# A minibinder against a DUF2019 domain-containing protein

The surface covered by the binder was largely helical, with loops at its margins, and mixed exposed hydrophobic side chains with glycines and charged groups. It belonged to a DUF2019 domain-containing protein from Hyphomicrobiales. All structures and outcomes here came from computational prediction, and real binding may differ.

Target: MKRDEDLGALSSEEIVKRFEQLCIEQYDAMDREERGRVNRLVWRIHALEMELKSRPGDQRRLLRRFFGHSNMQVRLSAAHANLAIDYPAARREIQDIADSKWGPQCGDAGMTLINLDNGIYRPT

Starting binder, 65 residues: MEIIDRLEKRAEDMSDDPLFVYYLFIFLEAQAPRLNGLSESKAEAFFEVAVEMAKEYLKSKKEKK

The predicted pose of the binder on its target:
């Protein structure tokens, strides 16, 4: 599948749906400890996020609907994507995930909070 | 060499415990796009945070078994 050409042709709503699907796959890959698959999925999700960012009005705002999602990776990735858009809401979501102590997502969320606070991570 | 590749090679050298190295890899790979554009000093600080989180996660996982 030719991701770059396919992304430009997709509507923002189609990209949002693909984002959810790939995050669910990443959740499964992390749970199964499939490192190579996790790596490939992370970069595919990043490409979707960057396409949304490039569109007028920064269409990453559409991922806000995934806050509180039943899948923890969908929740976490959507919150990451919205840190530059609605920092208080996105940070709250990431804090809730870290506090849940759920799977590797709680570790990812905790690292993000630390790196936001120490200035290592500056979302744009 | 990309910064993520260098950090992963360092992770392999850090411990003989394959579970620790594996979870450290998972945390680094989950954060890989955010490593782009970091200075070397910030990437080093990021790595140290990932090491501590892998230790805590592995400890938590062992306590549940």
């Amino acid at each position: 599948m030719k991701r770059d050409e396919d992304l430009g042709a997709l509507s923002s709503e189609e990209i949002v749906k693909r984002f959810e699907q790939l995050c669910i796959e990443q959740y499964d890959a992390m749970d199964r400890e499939e490192r190579g698959r996790v790596n490939r999925l992370v970069w595919r999700i990043h490409a979707l996020e960057m396409e949304l960012k490039s569109r007028p009005g920064d269409q990453r705002r559409l991922l806000r609907r995934f806050f509180g999602h039943s899948n923890m990776q969908v929740r976490l990735s959507a919150a990451h994507a919205n840190l530059a858009i609605d920092y208080p809401a996105a940070r709250r979501e990431i804090q809730d995930i870290a506090d849940s102590k759920w799977g590797p997502q709680c570790g990812d969320a905790g690292m993000t909070l630390i790196n936001l606070d120490n200035g290592i991570y500056r979302p744009t | 060499m990309e910064i993520i590749d260098r950090l992963e090679k360092r992770a392999e050298d850090m411990s003989d415990d394959p579970l620790f190295v594996y979870y450290l890899f998972i945390f680094l790979e989950a954060q890989a796009p955010r490593l782009n554009g970091l200075s070397e000093s910030k990437a080093e600080a990021f790595f140290e945070v990932a090491v501590e989180m892998a230790k805590e996660y592995l400890k938590s996982k062992k306590e549940k078994k």

The binder's second helix ran from target Glu33 and Arg35 toward Trp43 and Asp108, while its third lay along target Pro104, Met111 and Ile120. Each mutant was built on, and compared with, the best design so far, called the reference.

## L38I

Introduced into the binder, L38I gave a predicted affinity that was conserved. Binder Leu38, in a loop, rested against target Ile120, which isoleucine only grazed. That contact appeared to matter little, and leucine stayed.

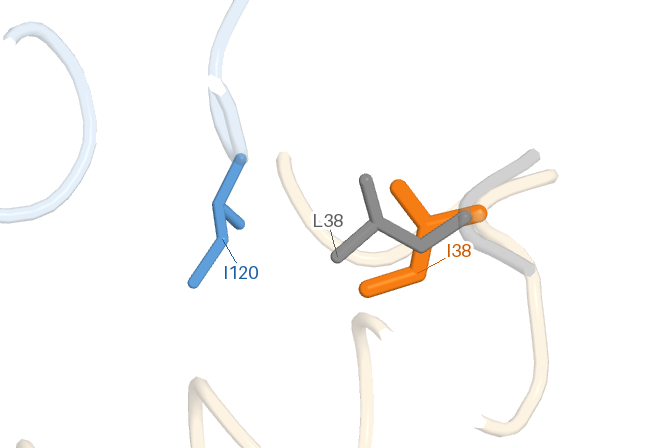
L38I beside target Ile120, with the old side chain gray, the new one orange and target residues blue. Here and below, any dashes link polar atoms that lie close in one sampled model; the discussion ignores those that don't recur across predictions.

## F25Q

With F25Q, the binder was expected to bind more tightly. Phe25, in the second helix, had lain against target Arg35. Glutamine kept that contact and added a hydrogen bond, its amide probably suiting the guanidinium group better than a nonpolar ring did. This mutant became the reference.

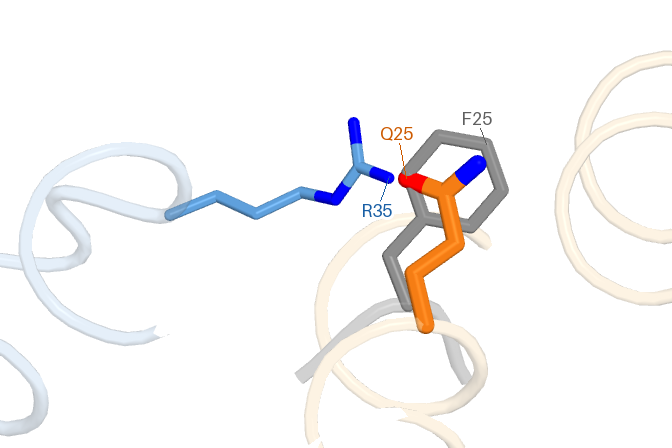
F25Q with target Arg35.

## Q31H

For the Q31H mutant, the modelled interface bound no differently. Like glutamine, histidine at this second-helix position hydrogen-bonded to the backbone and side chain of target Asp108 and touched Met111. The bond to target Thr112 became a simple contact. The imidazole seemed an adequate substitute for the amide, but was not adopted here.

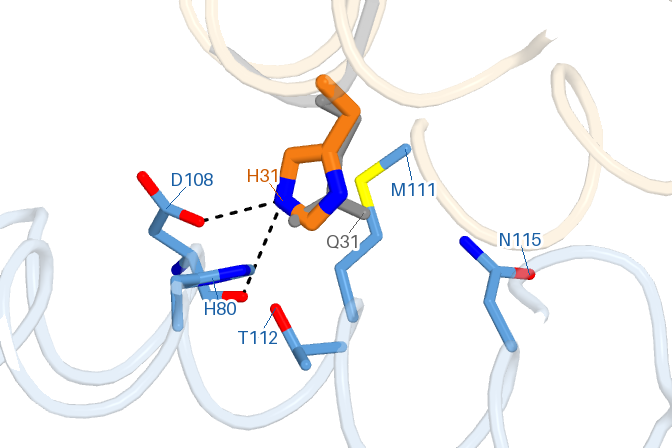
Q31H among target His80, Asp108, Met111, Thr112 and Asn115.

## E29D + M53Q

Computed binding for E29D + M53Q was weaker. In the second helix, the shorter Asp29 kept the salt bridge to target Arg35 but no longer reached Asn39. In the third, Gln53 still met target Met111 but left Gly107 and Gly110, which methionine had covered. Either loss could have been responsible, and both changes were dropped.

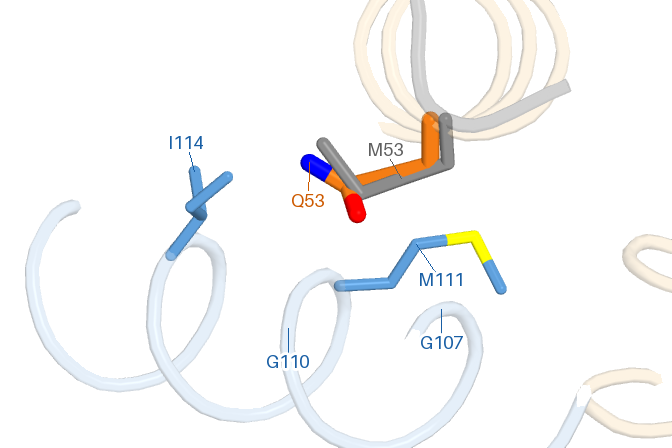
M53Q near target Gly107, Gly110, Met111 and Ile114.

## P33I + F46Y

With P33I + F46Y, the predicted hold on the target loosened. Binder Ile33 met target Val42, Trp43 and His46 as proline had, and Tyr46, in the third helix, added target Asn115 to Met111 and Ile120. However, binder Arg34 lost polar links to target His80 and Asp108, and binder Lys61 its salt bridge to target Glu33. The cost may have been indirect, and the pair was discarded.

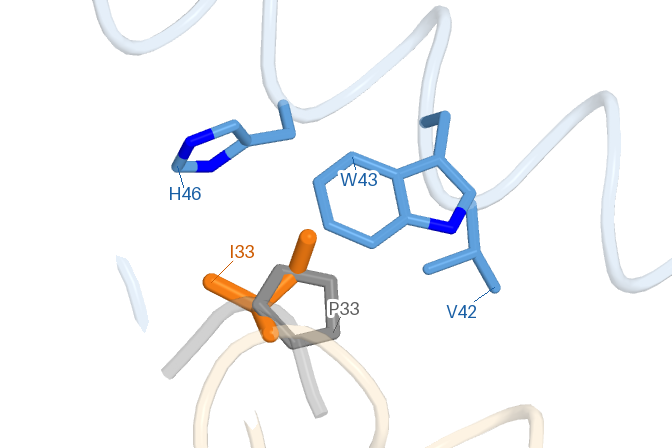
P33I against target Val42, Trp43 and His46.

## Y22F + F46L

Set against the reference, Y22F + F46L was a weaker binder in the prediction. Binder Phe22, in the second helix, preserved tyrosine's contacts with target Glu33 and Arg35, while Leu46 kept target Met111 but lost Ile120. Binder Gln31 and Arg34 also lost polar links to target Asp108. The two changes could not be separated, and neither was kept.

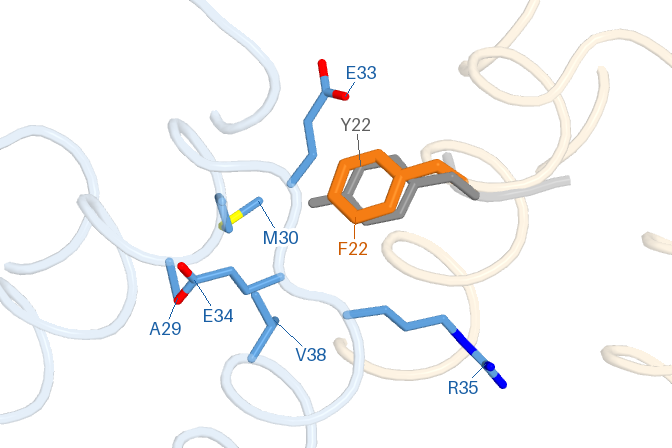
Y22F near target Met30, Glu33, Arg35 and Val38.

## L35Q

L35Q left the predicted affinity intact. Leucine in the second helix had leaned on target Ile120, whereas glutamine merely brushed it, Asn115 and Tyr121. Binder Glu29 traded its salt bridge to target Arg35 for a hydrogen bond to Trp43. Gains and losses may have balanced, and the reference stood.

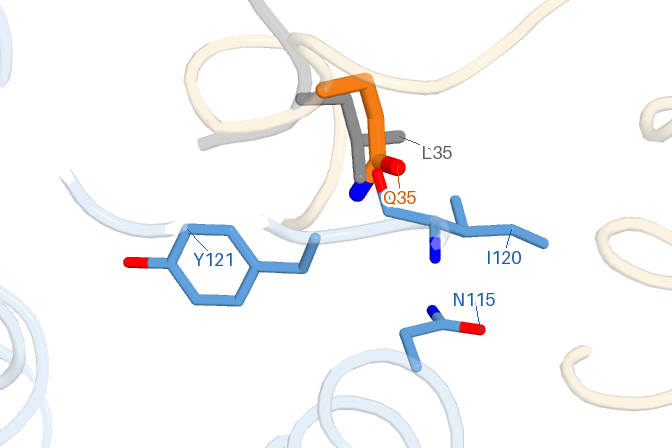
L35Q beside target Asn115, Ile120 and Tyr121.

## I26L + F46A

The binder carrying I26L + F46A was expected to bind more tightly. Leu26, in the second helix, extended isoleucine's contacts with target Arg35 and Val38 to Met30 and Pro104. Ala46 all but gave up target Met111 and Ile120, yet binder Gln31 gained a hydrogen bond to target Tyr121 and binder Ala32 met Trp43. Removing the ring may have let the helices settle differently, although neither change was tested alone. Both were carried forward.

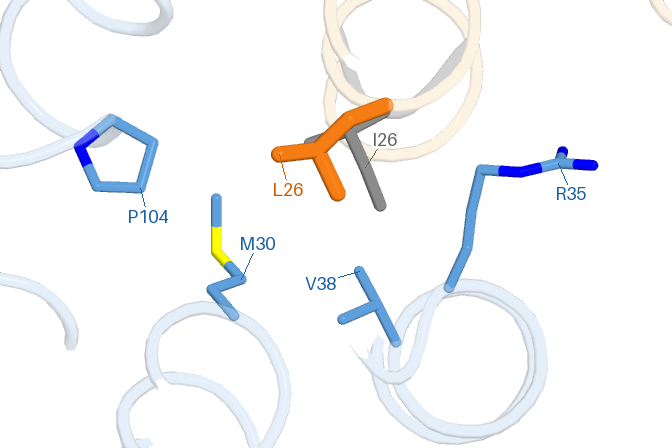
I26L among target Met30, Arg35, Val38 and Pro104.

## Y23F + L26R

For Y23F + L26R, the modelled interface bound worse. Without its hydroxyl, binder residue 23 lost the hydrogen bond to target Glu33. Arg26 exchanged leucine's largely nonpolar contacts for a salt bridge to target Asp108, while binder Gln31 lost a hydrogen bond to that carboxylate. Arginine may have competed for an occupied partner, though Y23F could also have contributed. Neither change was retained.

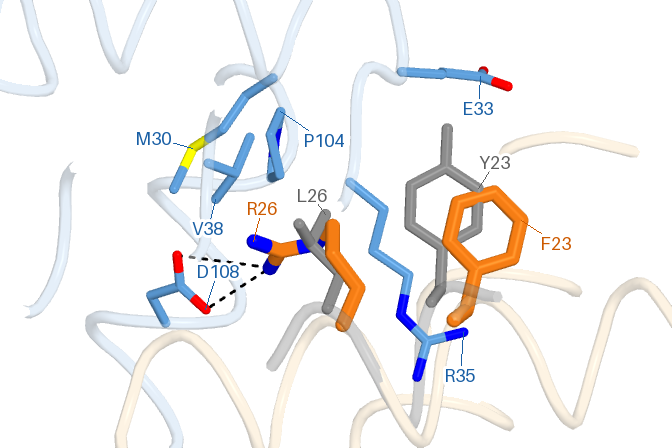
L26R and Y23F with target Met30, Glu33, Arg35, Val38, Pro104 and Asp108.

## A30L + Q31H

For A30L + Q31H, the computation gave tighter binding. Binder Ala30 had scarcely reached the target, whereas leucine met target Met30, Val38 and Asp108. His31 maintained hydrogen bonds to target Asp108 and Tyr121. Since Q31H alone had been neutral, better filling at position 30 was a plausible cause, but the background had changed and the two may have cooperated. This mutant became the reference.

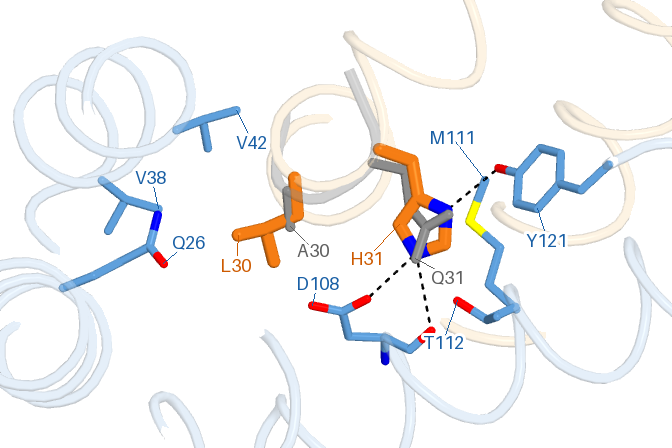
Q31H and A30L with target Val38, Val42, Asp108, Met111, Thr112 and Tyr121.

## K42N

With K42N, the binder's computed hold was unchanged. Asparagine in the third helix stayed against target Ile120 but lost lysine's hydrogen bond to the Gly119 backbone. That bond seemed dispensable, and the change was not taken up.

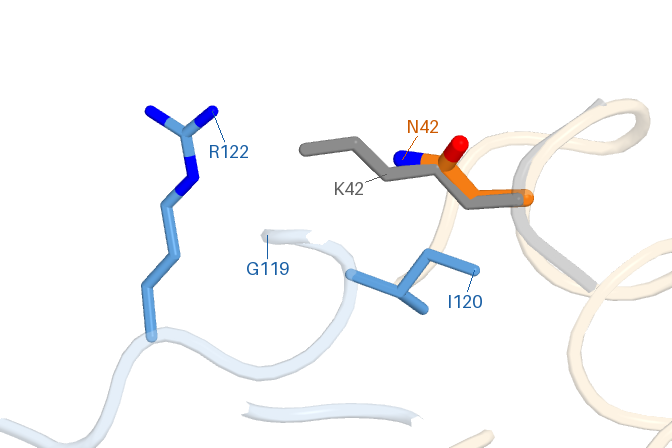
K42N near target Gly119, Ile120 and Arg122.

## L26G

The L26G mutant was predicted to be equivalent to the reference. Glycine gave up target Val38 and hardly met Arg35, and binder Leu30 also lost Val38. The contacts did not explain this tolerance, which argued against a need for bulk at position 26 in this background. Leucine remained.

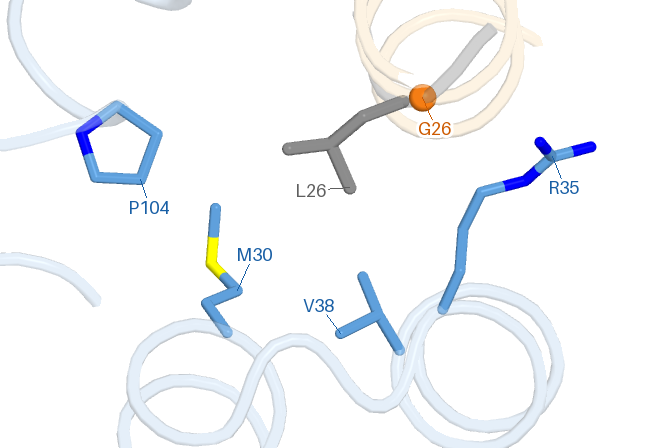
L26G with target Met30, Arg35, Val38 and Pro104.

## H31Y + P33V

Introducing H31Y + P33V severely compromised the predicted affinity. Binder Tyr31 hydrogen-bonded to target Asn115 but abandoned histidine's bonds to Asp108 and Tyr121. Binder Val33 kept target Trp43 and His46 but lost Val42. The larger phenol probably could not fit the polar site that glutamine and histidine had both served, though valine may have shared the blame. The pair was rejected.

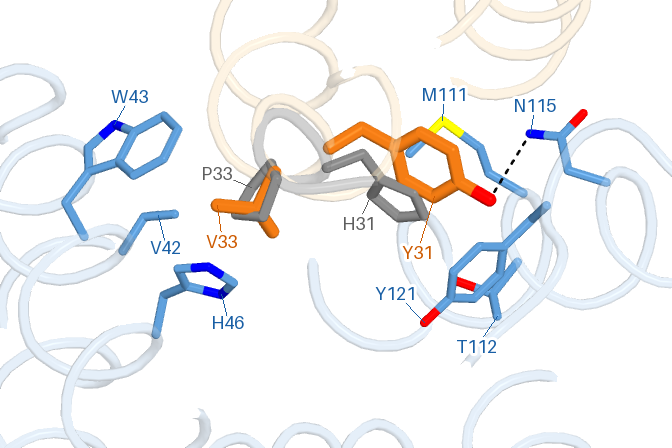
H31Y and P33V with target Val42, Trp43, His46, Met111, Asn115 and Tyr121.

## L30V

With L30V, the binder was expected to bind just as tightly. Valine stayed against target Asp108 and exchanged Met30 and Val38 for Val42. Either branched hydrophobic side chain apparently served, and leucine was kept.

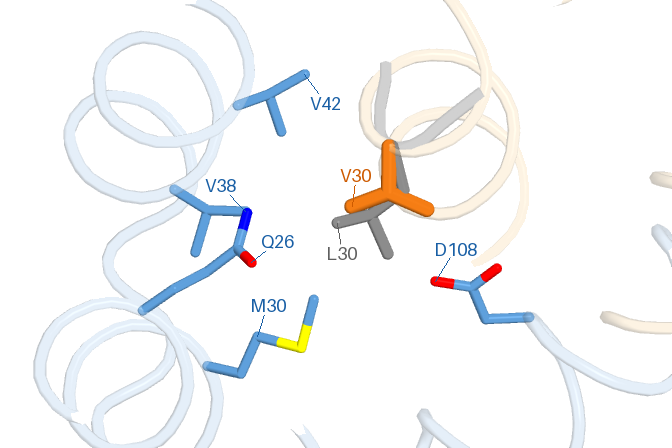
L30V among target Gln26, Met30, Val38, Val42 and Asp108.

## P33F + R34S

The interface of P33F + R34S bound no differently in the model. Binder Phe33 covered target Val42, Trp43 and His46 as proline had, while Ser34 kept target Tyr121 but lost arginine's contact with His80. Neither proline nor arginine seemed essential, and the reference stood.

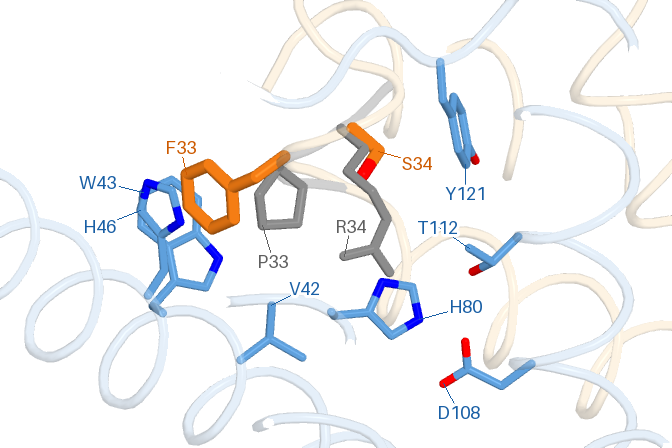
P33F and R34S with target Val42, Trp43, His46, His80 and Tyr121.

## E29N + K42R

Computed binding for E29N + K42R was unaltered. Binder Asn29 kept target Asn39 but lost the salt bridge to Arg35. Binder Arg42 stayed on target Ile120, lost the Gly119 bond and brought its positive charge near Arg122. Binder Tyr22 and Tyr23 also lost their hydrogen bonds to target Glu33. New third-helix contacts with target Ile114 and Asn115 may have compensated, but neither change was adopted.

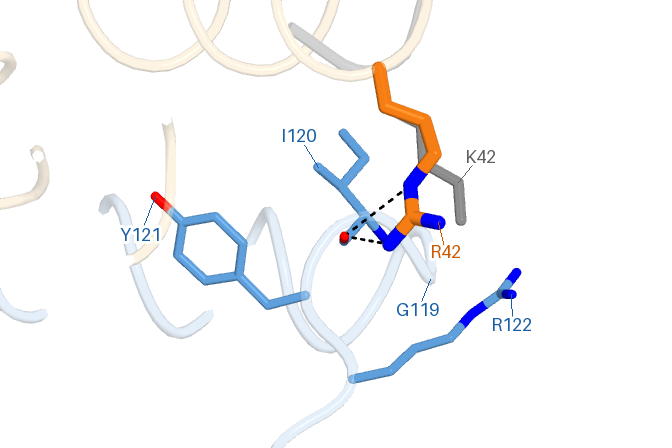
K42R near target Gly119, Ile120, Tyr121 and Arg122.

## P33M + M53Q

With P33M + M53Q, the predicted hold remained the same. Binder Met33 preserved contacts with target Val42, Trp43 and His46, and this time Gln53 covered target Gly107 and Gly110 as well as Met111. Covering this patch, left open by glycines without side chains, may have mattered more than which residue did so. The reference was retained.

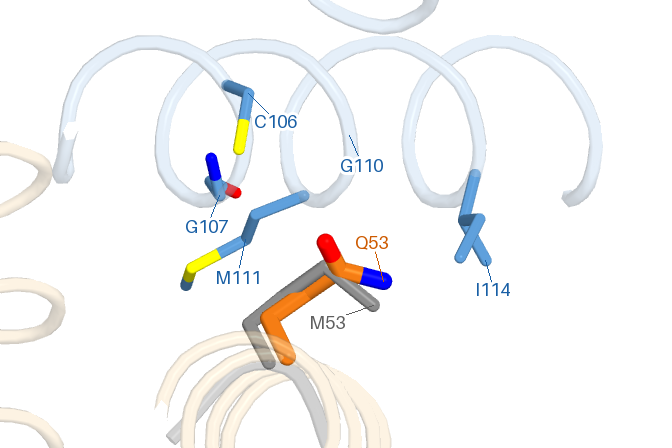
M53Q over target Cys106, Gly107, Gly110, Met111 and Ile114.

## R34K

R34K was modelled as an equivalent binder. Lysine at this second-helix position kept target Tyr121 and lost His80, as serine had, again suggesting that the His80 contact added little. Arginine stayed.

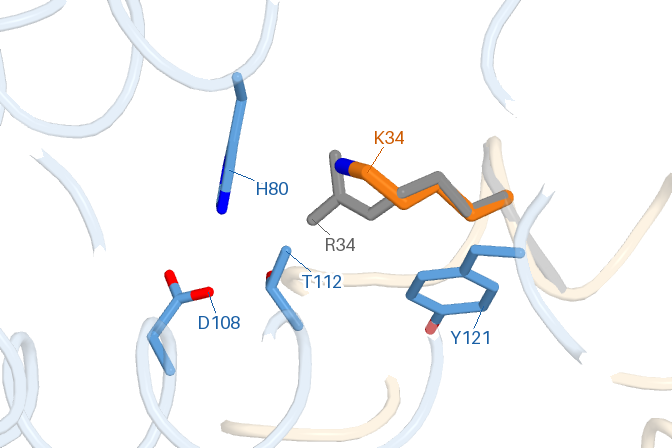
R34K with target His80, Asp108, Thr112 and Tyr121.

## The final design and what the target favored

The best design carried F25Q + I26L + A30L + Q31H + F46A and was predicted to bind far better than the starting binder, with a confidently modelled interface.

Final binder: MEIIDRLEKRAEDMSDDPLFVYYLQLFLELHAPRLNGLSESKAEAAFEVAVEMAKEYLKSKKEKK

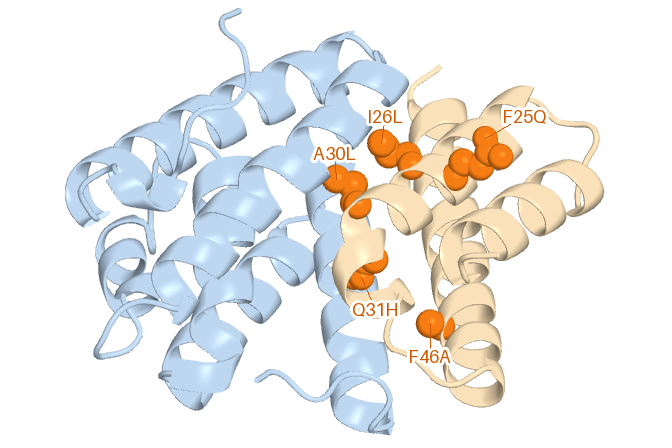
The final complex, with the target pale blue, the binder pale orange and side chains that differ from the start as orange spheres.

The predictions favored an interface centered on the binder's second helix. Position 31 suited glutamine or histidine, hydrogen-bonded to target Asp108 and Tyr121, with leucine or valine beside it at position 30. Glutamine at position 25, facing target Arg35, was the only change that improved predicted binding on its own. Position 33 accepted proline, phenylalanine or methionine across target Val42, Trp43 and His46. In the third helix, methionine or glutamine at position 53 could cover target Gly107, Gly110 and Met111, and the best design had only alanine at position 46. Positions 34, 35, 38 and 42 tolerated the changes tried.

The predictions argued most strongly against Tyr31 with Val33. They also disfavored Arg26 with Phe23, Asp29 with Gln53, Ile33 with Tyr46, and Phe22 with Leu46, although no member of these pairs was tested alone. Most of these mutants lost a polar link to target Asp108, making hydrogen bonding from position 31 to that residue the feature that seemed most worth preserving.